Designing a minibinder against a DUF305 domain-containing protein

The binder covers a helical surface on a DUF305 domain-containing protein from Alphaproteobacteria, where a largely hydrophobic patch is bordered by glutamates, lysines and an arginine. All structures here are models, and every effect on binding is predicted from them rather than measured.

Target sequence: MALCSYAGPNLQIRERIDNPTAGVSYMEAMIPHHSIAVMTSERARLRDPEVRRLADGIIDAQLREIEEMKRHIARLKANPPSDSAPPLPSYRQRHVPPPPPRTDRSTGIDTLSIPR

Starting binder, 72 residues: MEEGLRILRERFSREEILKYLKMNTRNYKRAKREAEDYIRKYGANSPEAERLIAKVISEKSEYEVFLELAKQ

On the binder's first helix, Leu5, Ile7 and Leu8 cover the area around target Val38, Met39, Glu42 and Leu63. Binder Tyr20, Met23 and Asn24 on the second helix join Glu62 and Phe66 on the third to surround target Pro32. Each candidate is made from the best design so far, called the reference, and compared with it.

Is R11H a gain-of-affinity change? Yes, predicted affinity improves. On the first helix, histidine keeps arginine's contact with target Leu63 and its backbone hydrogen bond to target Lys70, and adds a hydrogen bond to target Glu67, a likely source of the gain. Elsewhere, binder Glu2 picks up target Met39, while binder Phe12 leaves target Lys70. R11H is carried forward.

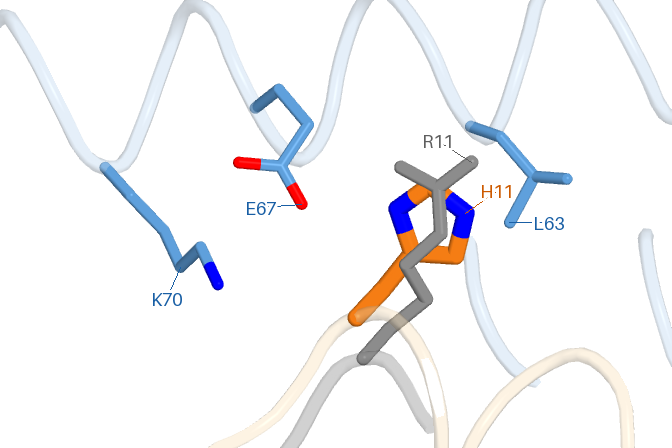
R11H with target Leu63, Glu67 and Lys70, showing the old side chain in gray, the new one in orange and target residues in blue. Throughout, dashed lines are the polar contacts of just the one model drawn; a bond that most other predictions lack is treated as absent in the text.

If the binder carried R30K, would its binding get stronger? No, it is expected to stay about the same. This second-helix position keeps its positive charge, and neither side chain makes a lasting contact with the target. The reference keeps arginine.

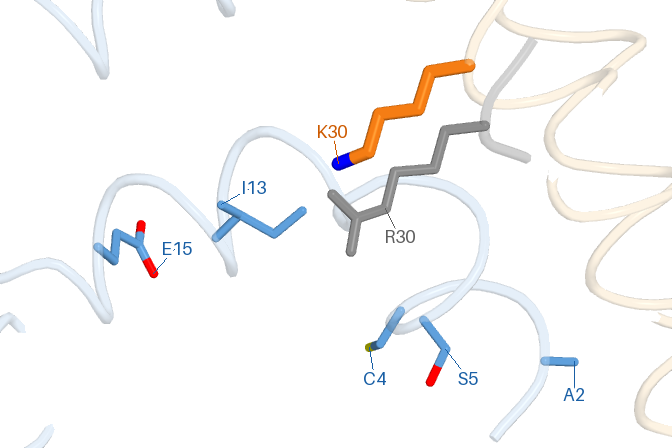
R30K with target Ala2, Cys4, Ser5, Ile13 and Glu15.

Is the candidate with E2Y, R30E, E34I and E62M worse at binding than the reference? Yes, it is predicted to be worse. Tyrosine gives up binder Glu2's salt bridge to target Arg43 and its contact with target Met39, which binder Met1 takes up as the binder shifts. Binder Met62 lies against target Pro32, His33 and Ile36, while positions 30 and 34 stay off the interface. The lost bridge may matter, but no change is isolated.

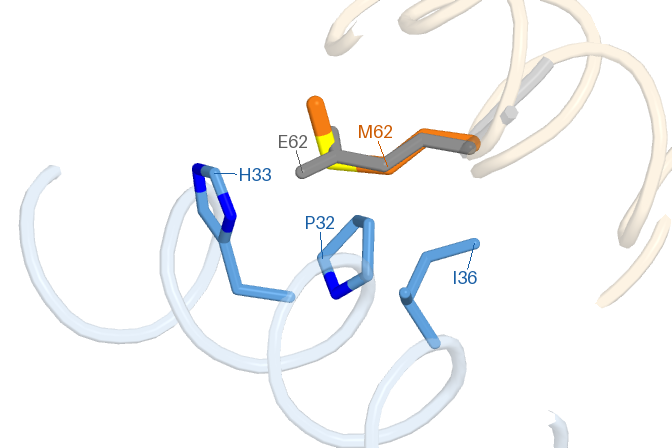
E62M with target Pro32, His33 and Ile36.

Does K55E raise affinity? No, computed affinity is essentially unchanged. Neither residue at this third-helix position holds a contact with the target, which probably explains why reversing the charge matters so little. The reference stands.

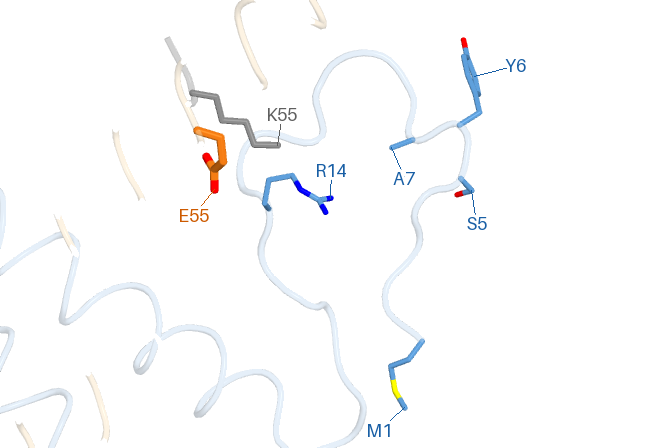
K55E with target Met1, Ser5, Tyr6, Ala7 and Arg14.

Would E16N make binding stronger? No, modelled binding weakens sharply instead. Binder Glu16, on the second helix, rests against target Lys70 and forms a salt bridge with it. Asparagine is shorter and uncharged, so it probably cannot replace that pairing, though the candidate has no reliable bound structure to inspect.

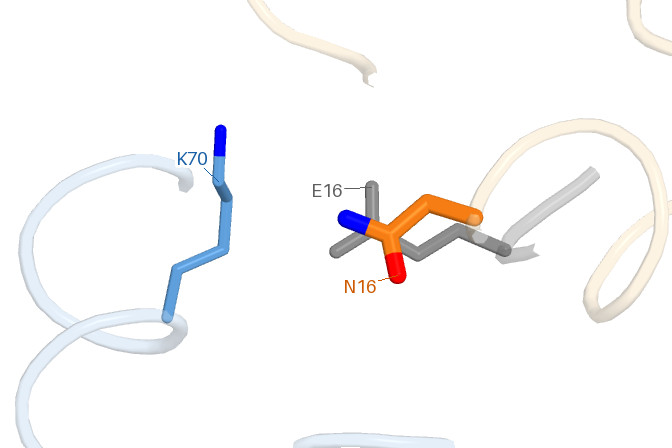
E16N with target Lys70.

Is the H11F candidate a poorer binder than the reference? Yes, far poorer by prediction. Phenylalanine keeps a ring but lacks the nitrogens that let histidine hydrogen bond to target Glu67. The binder can no longer be placed with confidence, so a mismatch between the nonpolar ring and this charged edge remains an inference.

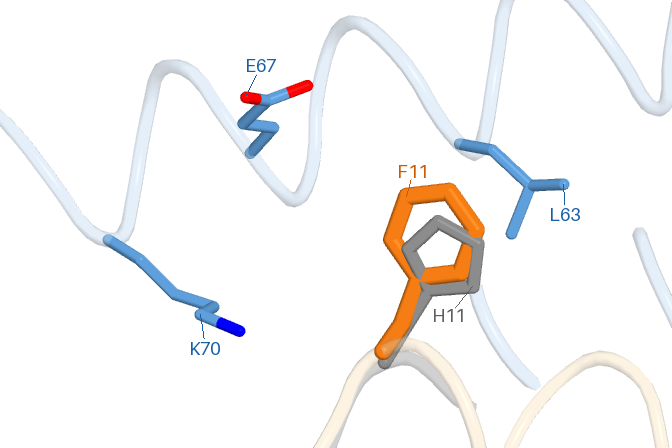
H11F with target Leu63, Glu67 and Lys70.

Does F66H bring a gain in affinity? No, it reduces predicted affinity. Binder Phe66 presses against target Pro32 and Ser35, whereas histidine keeps the proline contact and hydrogen bonds to the serine. The binder moves, bringing its Val65 against target Ile36 and Met39. These new contacts apparently do not make up for losing the larger, nonpolar ring.

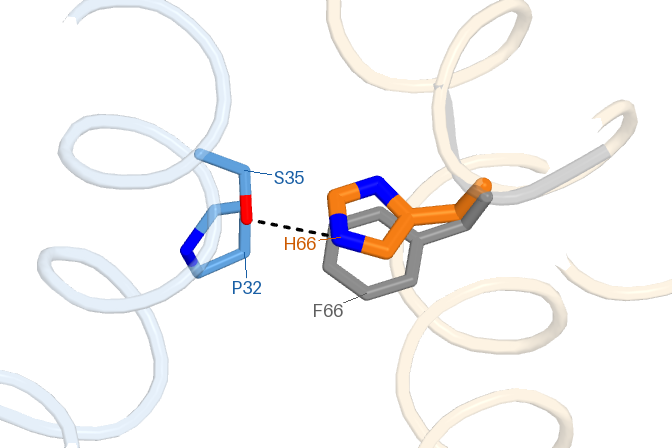
F66H with target Pro32 and Ser35.

If the binder carried G4L, H11N, F12L and E62A, would it bind more strongly? No, it is expected to bind far more weakly. The changes remove binder His11, the partner of target Glu67, and shrink both binder Phe12, which covers target Ile31 and Ile66, and binder Glu62, which meets target Pro32 and Ile36. Position 4 gains bulk. Without a dependable model of the complex, the loss cannot be traced to any one change.

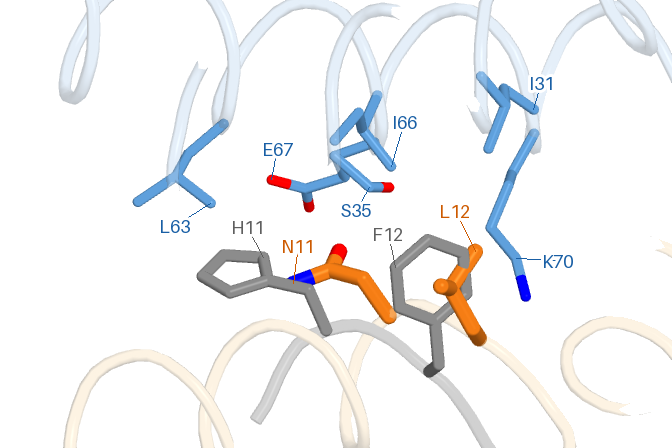
H11N and F12L with target Ile31, Ser35, Leu63, Ile66, Glu67 and Lys70.

Does the candidate with E2Q, G4P, I7V and L8Q bind less well than the reference? Yes, predicted binding is much worse. Binder Leu8 normally sits against target Ser35, Val38 and Met39, a mostly nonpolar spot that may suit glutamine poorly. E2Q removes the charge facing target Arg43, I7V shortens a contacting side chain, and proline may distort the first helix. Any could contribute, since no trustworthy bound arrangement emerges.

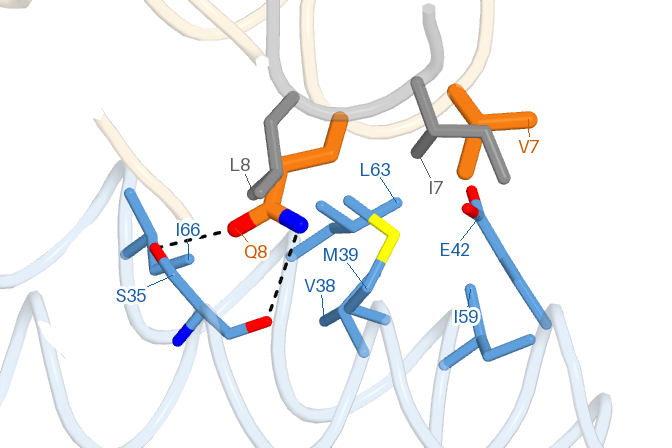
L8Q and I7V with target residues including Ser35, Val38, Met39, Glu42 and Leu63.

Do E3R, K55E, K60R and V65I together increase affinity? Yes, predicted affinity improves. At binder position 3, arginine replaces a like charge beside target Glu42 with a salt bridge. At position 65, isoleucine's extra carbon turns glancing contact with target Ser35, Ile36 and Met39 into firm packing. Binder Glu2 also settles against target Arg43. Positions 55 and 60 make no stable target contact, and K55E alone is neutral, so E3R and V65I are the likelier contributors, though neither is isolated. All four changes enter the reference.

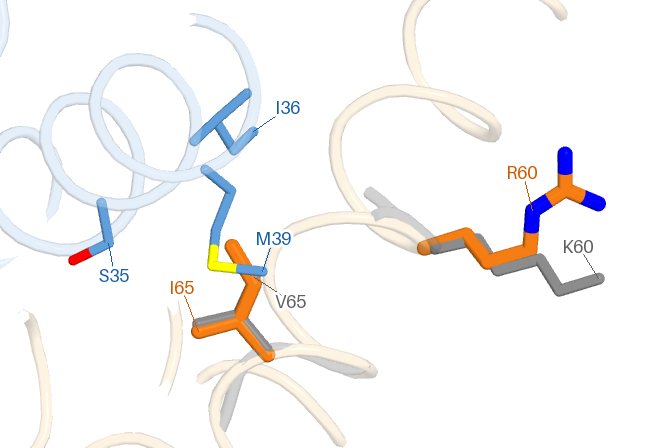
V65I and K60R with target Ser35, Ile36 and Met39.

Would binding strengthen with I7E, H11N, Y20F and I65L? No, it is predicted to weaken greatly. Binder position 7 turns acidic and loses contact with target Glu42, and binder Arg3 loses its bridge to the same residue, which suggests charge repulsion. Binder Asn11 hydrogen bonds to the backbone of target Leu63 in place of Glu67, and binder Phe20 lacks the hydroxyl that bonds to target Glu28. Leucine at 65 keeps isoleucine's partners.

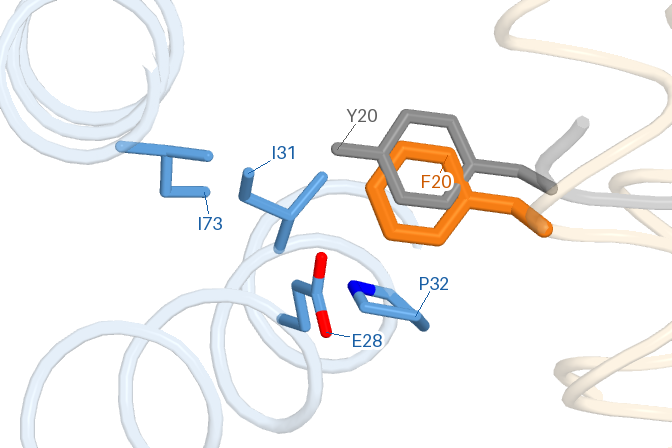
Y20F with target Glu28, Ile31, Pro32 and Ile73.

Is the F66L candidate worse at binding than the reference? Yes, far worse in the model. Leucine only grazes target Pro32 and loses Ser35. Binder Met23 and Asn24 also come off that proline, and binder Tyr20 loses its hydrogen bond to target Glu28. Hydrophobicity alone seems insufficient here, and the ring may help seat the second helix.

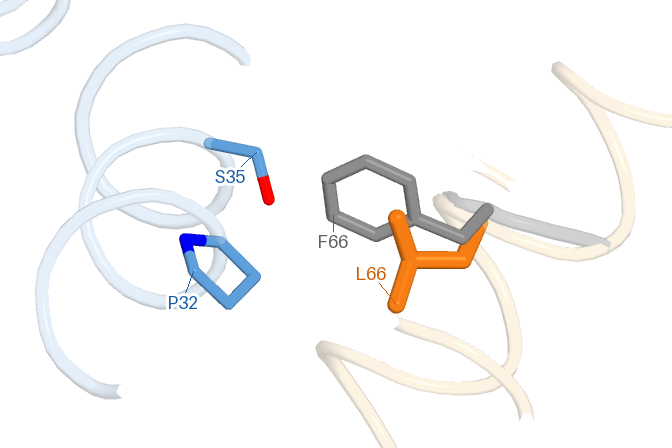
F66L with target Pro32 and Ser35.

Is there an affinity gain from R3H, F12Y, Y20Q and I65L? No, computed affinity falls steeply. Binder His3 forfeits the salt bridge to target Glu42, and binder Gln20 keeps target Pro32 but loses Glu28 and Ile31. The binder shifts, and its Lys19 no longer pairs with target Glu28. Position 65 keeps its contacts and binder Tyr12 adds a hydrogen bond to target Ser35, but the combined losses appear to dominate.

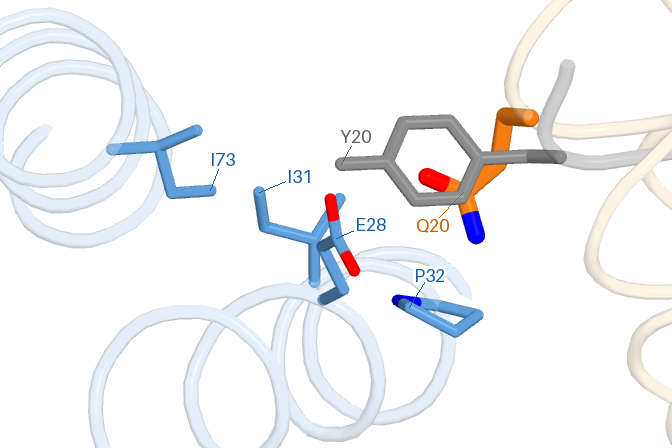
Y20Q with target Glu28, Ile31, Pro32 and Ile73.

If the binder carried H11R, would binding get stronger? No, it is expected to weaken instead. Restoring arginine removes the hydrogen bond to target Glu67, while binder Phe12 returns to target Lys70 and binder Glu2 leaves target Met39. This mirrors the first candidate and supports histidine in the newer reference too.

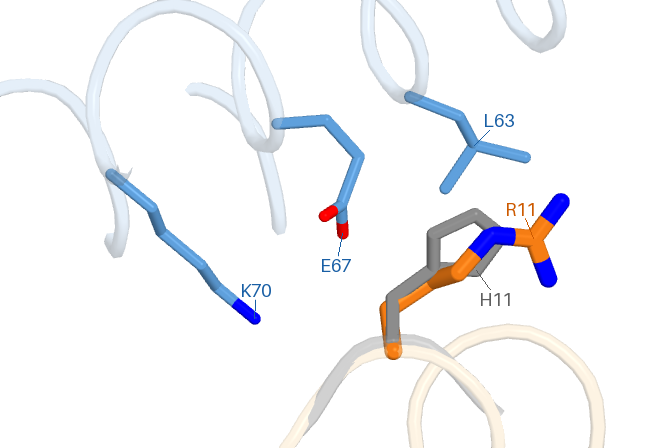
H11R with target Leu63, Glu67 and Lys70.

Does the candidate with G4I, L5W, H11Y and E62V fall short of the reference? Yes, its predicted binding is far weaker. Binder Ile4 gains packing against target Val38, Met39 and Glu42, and binder Trp5 stays on that methionine, but binder Glu2 and Arg3 lose packing nearby, perhaps through crowding. Binder Tyr11 and Val62 touch target Glu67 and His33, respectively, without the former hydrogen bonds. New contacts from binder Arg51 to target Tyr6 and binder Glu59 to target His33 do not appear to compensate.

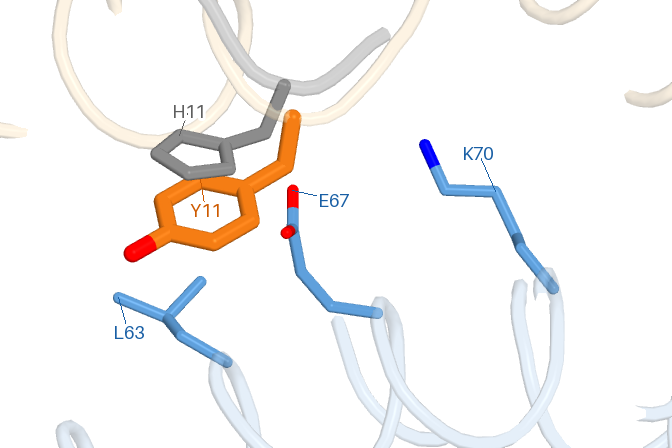
H11Y with target Leu63, Glu67 and Lys70.

Do L5E, F12L, K19T and Y20F improve affinity? No, they greatly reduce modelled affinity. Binder Glu5 gains a salt bridge to target Arg43, but binder Glu2 loses its packing there. Binder Leu12 only brushes target Ile31 and Ile66, and positions 19 and 20 give up their salt bridge and hydrogen bond to target Glu28. The cost may be spread over several of these losses.

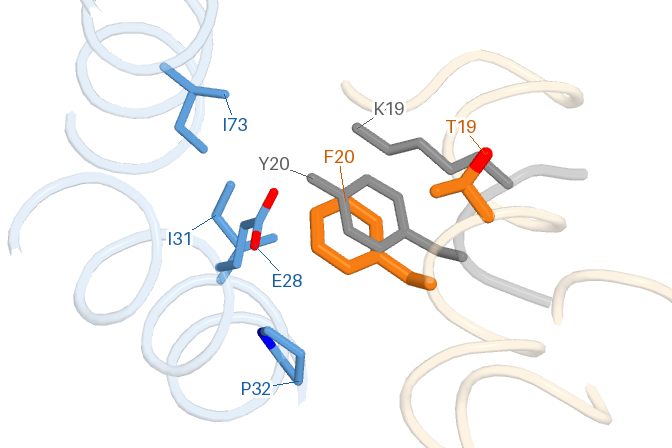
Y20F and K19T with target Glu28, Ile31, Pro32 and Ile73.

Would the binder hold more tightly with Y20F, R33K, A44D and E62A? No, predicted binding stays about the same. Binder Phe20 keeps the ring's packing without the hydrogen bond to target Glu28. Binder Ala62 retains target Ile36 but loses Pro32 and His33, and positions 33 and 44 remain out of contact. The two lost hydrogen bonds seem dispensable here, although the binder shifts and may compensate. The reference is kept.

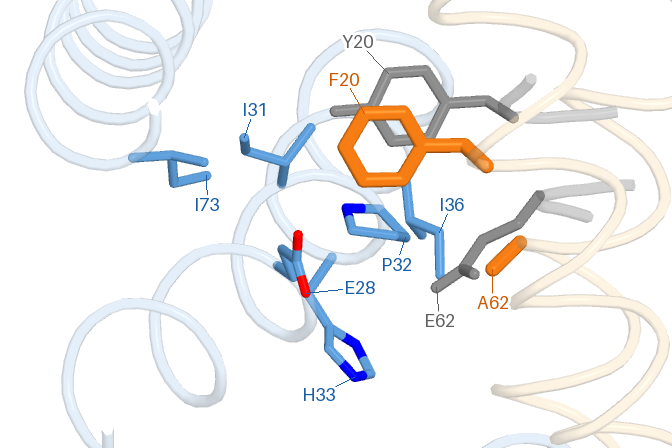
Y20F and E62A with target Glu28, Ile31, Pro32, His33 and Ile36.

Is the F66S candidate a weaker binder than the reference? Yes, it is predicted to be much weaker. Small, polar serine keeps neither of the ring's contacts with target Pro32 and Ser35, and the binder changes position. Together with the histidine and leucine results, this suggests a preference for a large, nonpolar ring.

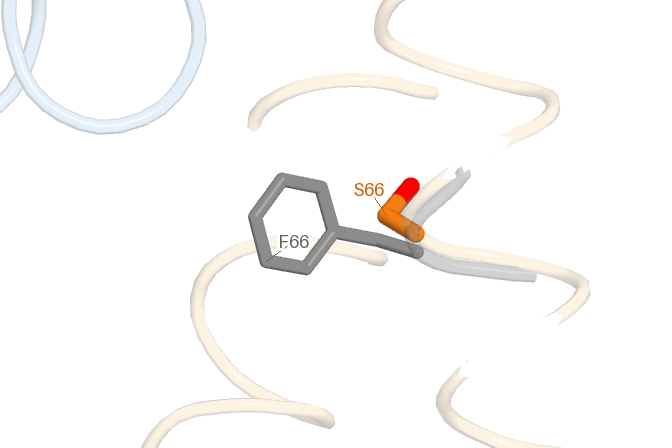
F66S, with the previous binder overlaid on the new pose.

Do R6K, I7F, E62T and I65V add affinity? No, predicted affinity drops a long way. Binder Phe7 keeps target Glu42 but loses Leu63, and binder Val65 again only skims target Ser35, Ile36 and Met39. Binder Thr62 touches target His33 without hydrogen bonding, position 6 stays off the interface, and binder His11 gains packing against target Glu67. Poorer fit at 7 and 65 is a plausible cause, though the changes are not separated.

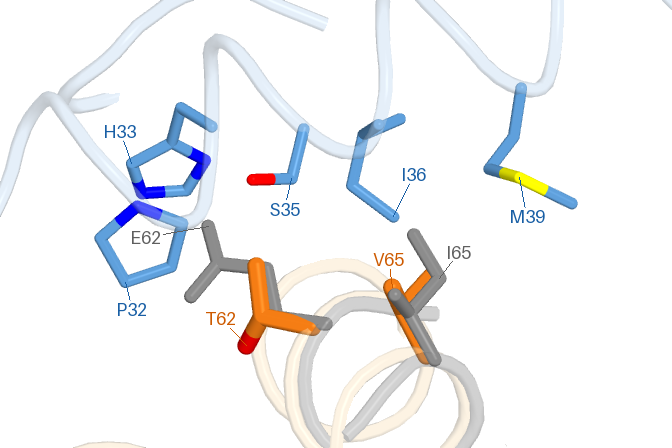
E62T and I65V with target Pro32, His33, Ser35, Ile36 and Met39.

The best design overall combines R11H with E3R, K55E, K60R and V65I. It is predicted to bind far better than the start, and its interface is modelled with confidence.

Final binder: MERGLRILREHFSREEILKYLKMNTRNYKRAKREAEDYIRKYGANSPEAERLIAEVISERSEYEIFLELAKQ

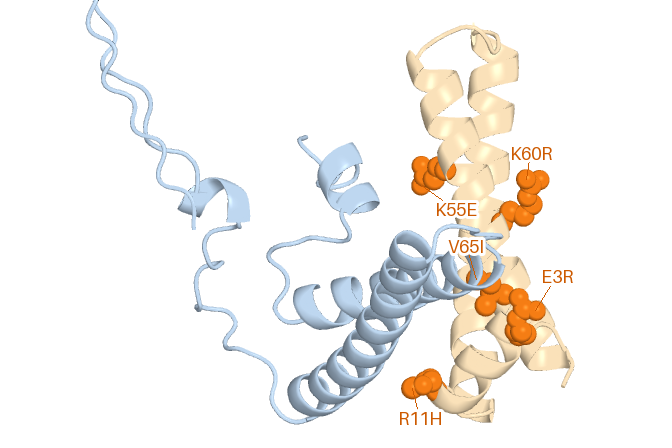
The whole final complex, with the target in pale blue, the binder in pale orange and side chains that differ from the start as orange spheres.

What does this target want from a binder? The predictions most clearly favor three binder residues, each tested alone: histidine at 11 to hydrogen bond with target Glu67, glutamate at 16 to pair with target Lys70, and phenylalanine at 66 to cover target Pro32 and Ser35.

With less certainty, because the changes come in groups, they favor an acid at binder position 2 facing target Arg43 and arginine at 3 facing target Glu42. They also favor covering the nonpolar patch with binder Ile7, Leu8, Phe12, Ile65 and an aromatic ring at 20. The hydroxyl at 20 and the glutamate at 62 look more negotiable, and the single changes at 30 and 55 make little difference.

The predictions argue against shrinking the aromatic contacts, putting polar side chains on the hydrophobic patch, placing acids beside target Glu42 and crowding the start of the first helix. A new hydrogen bond or salt bridge is no assurance of better predicted binding when existing packing is lost along with it.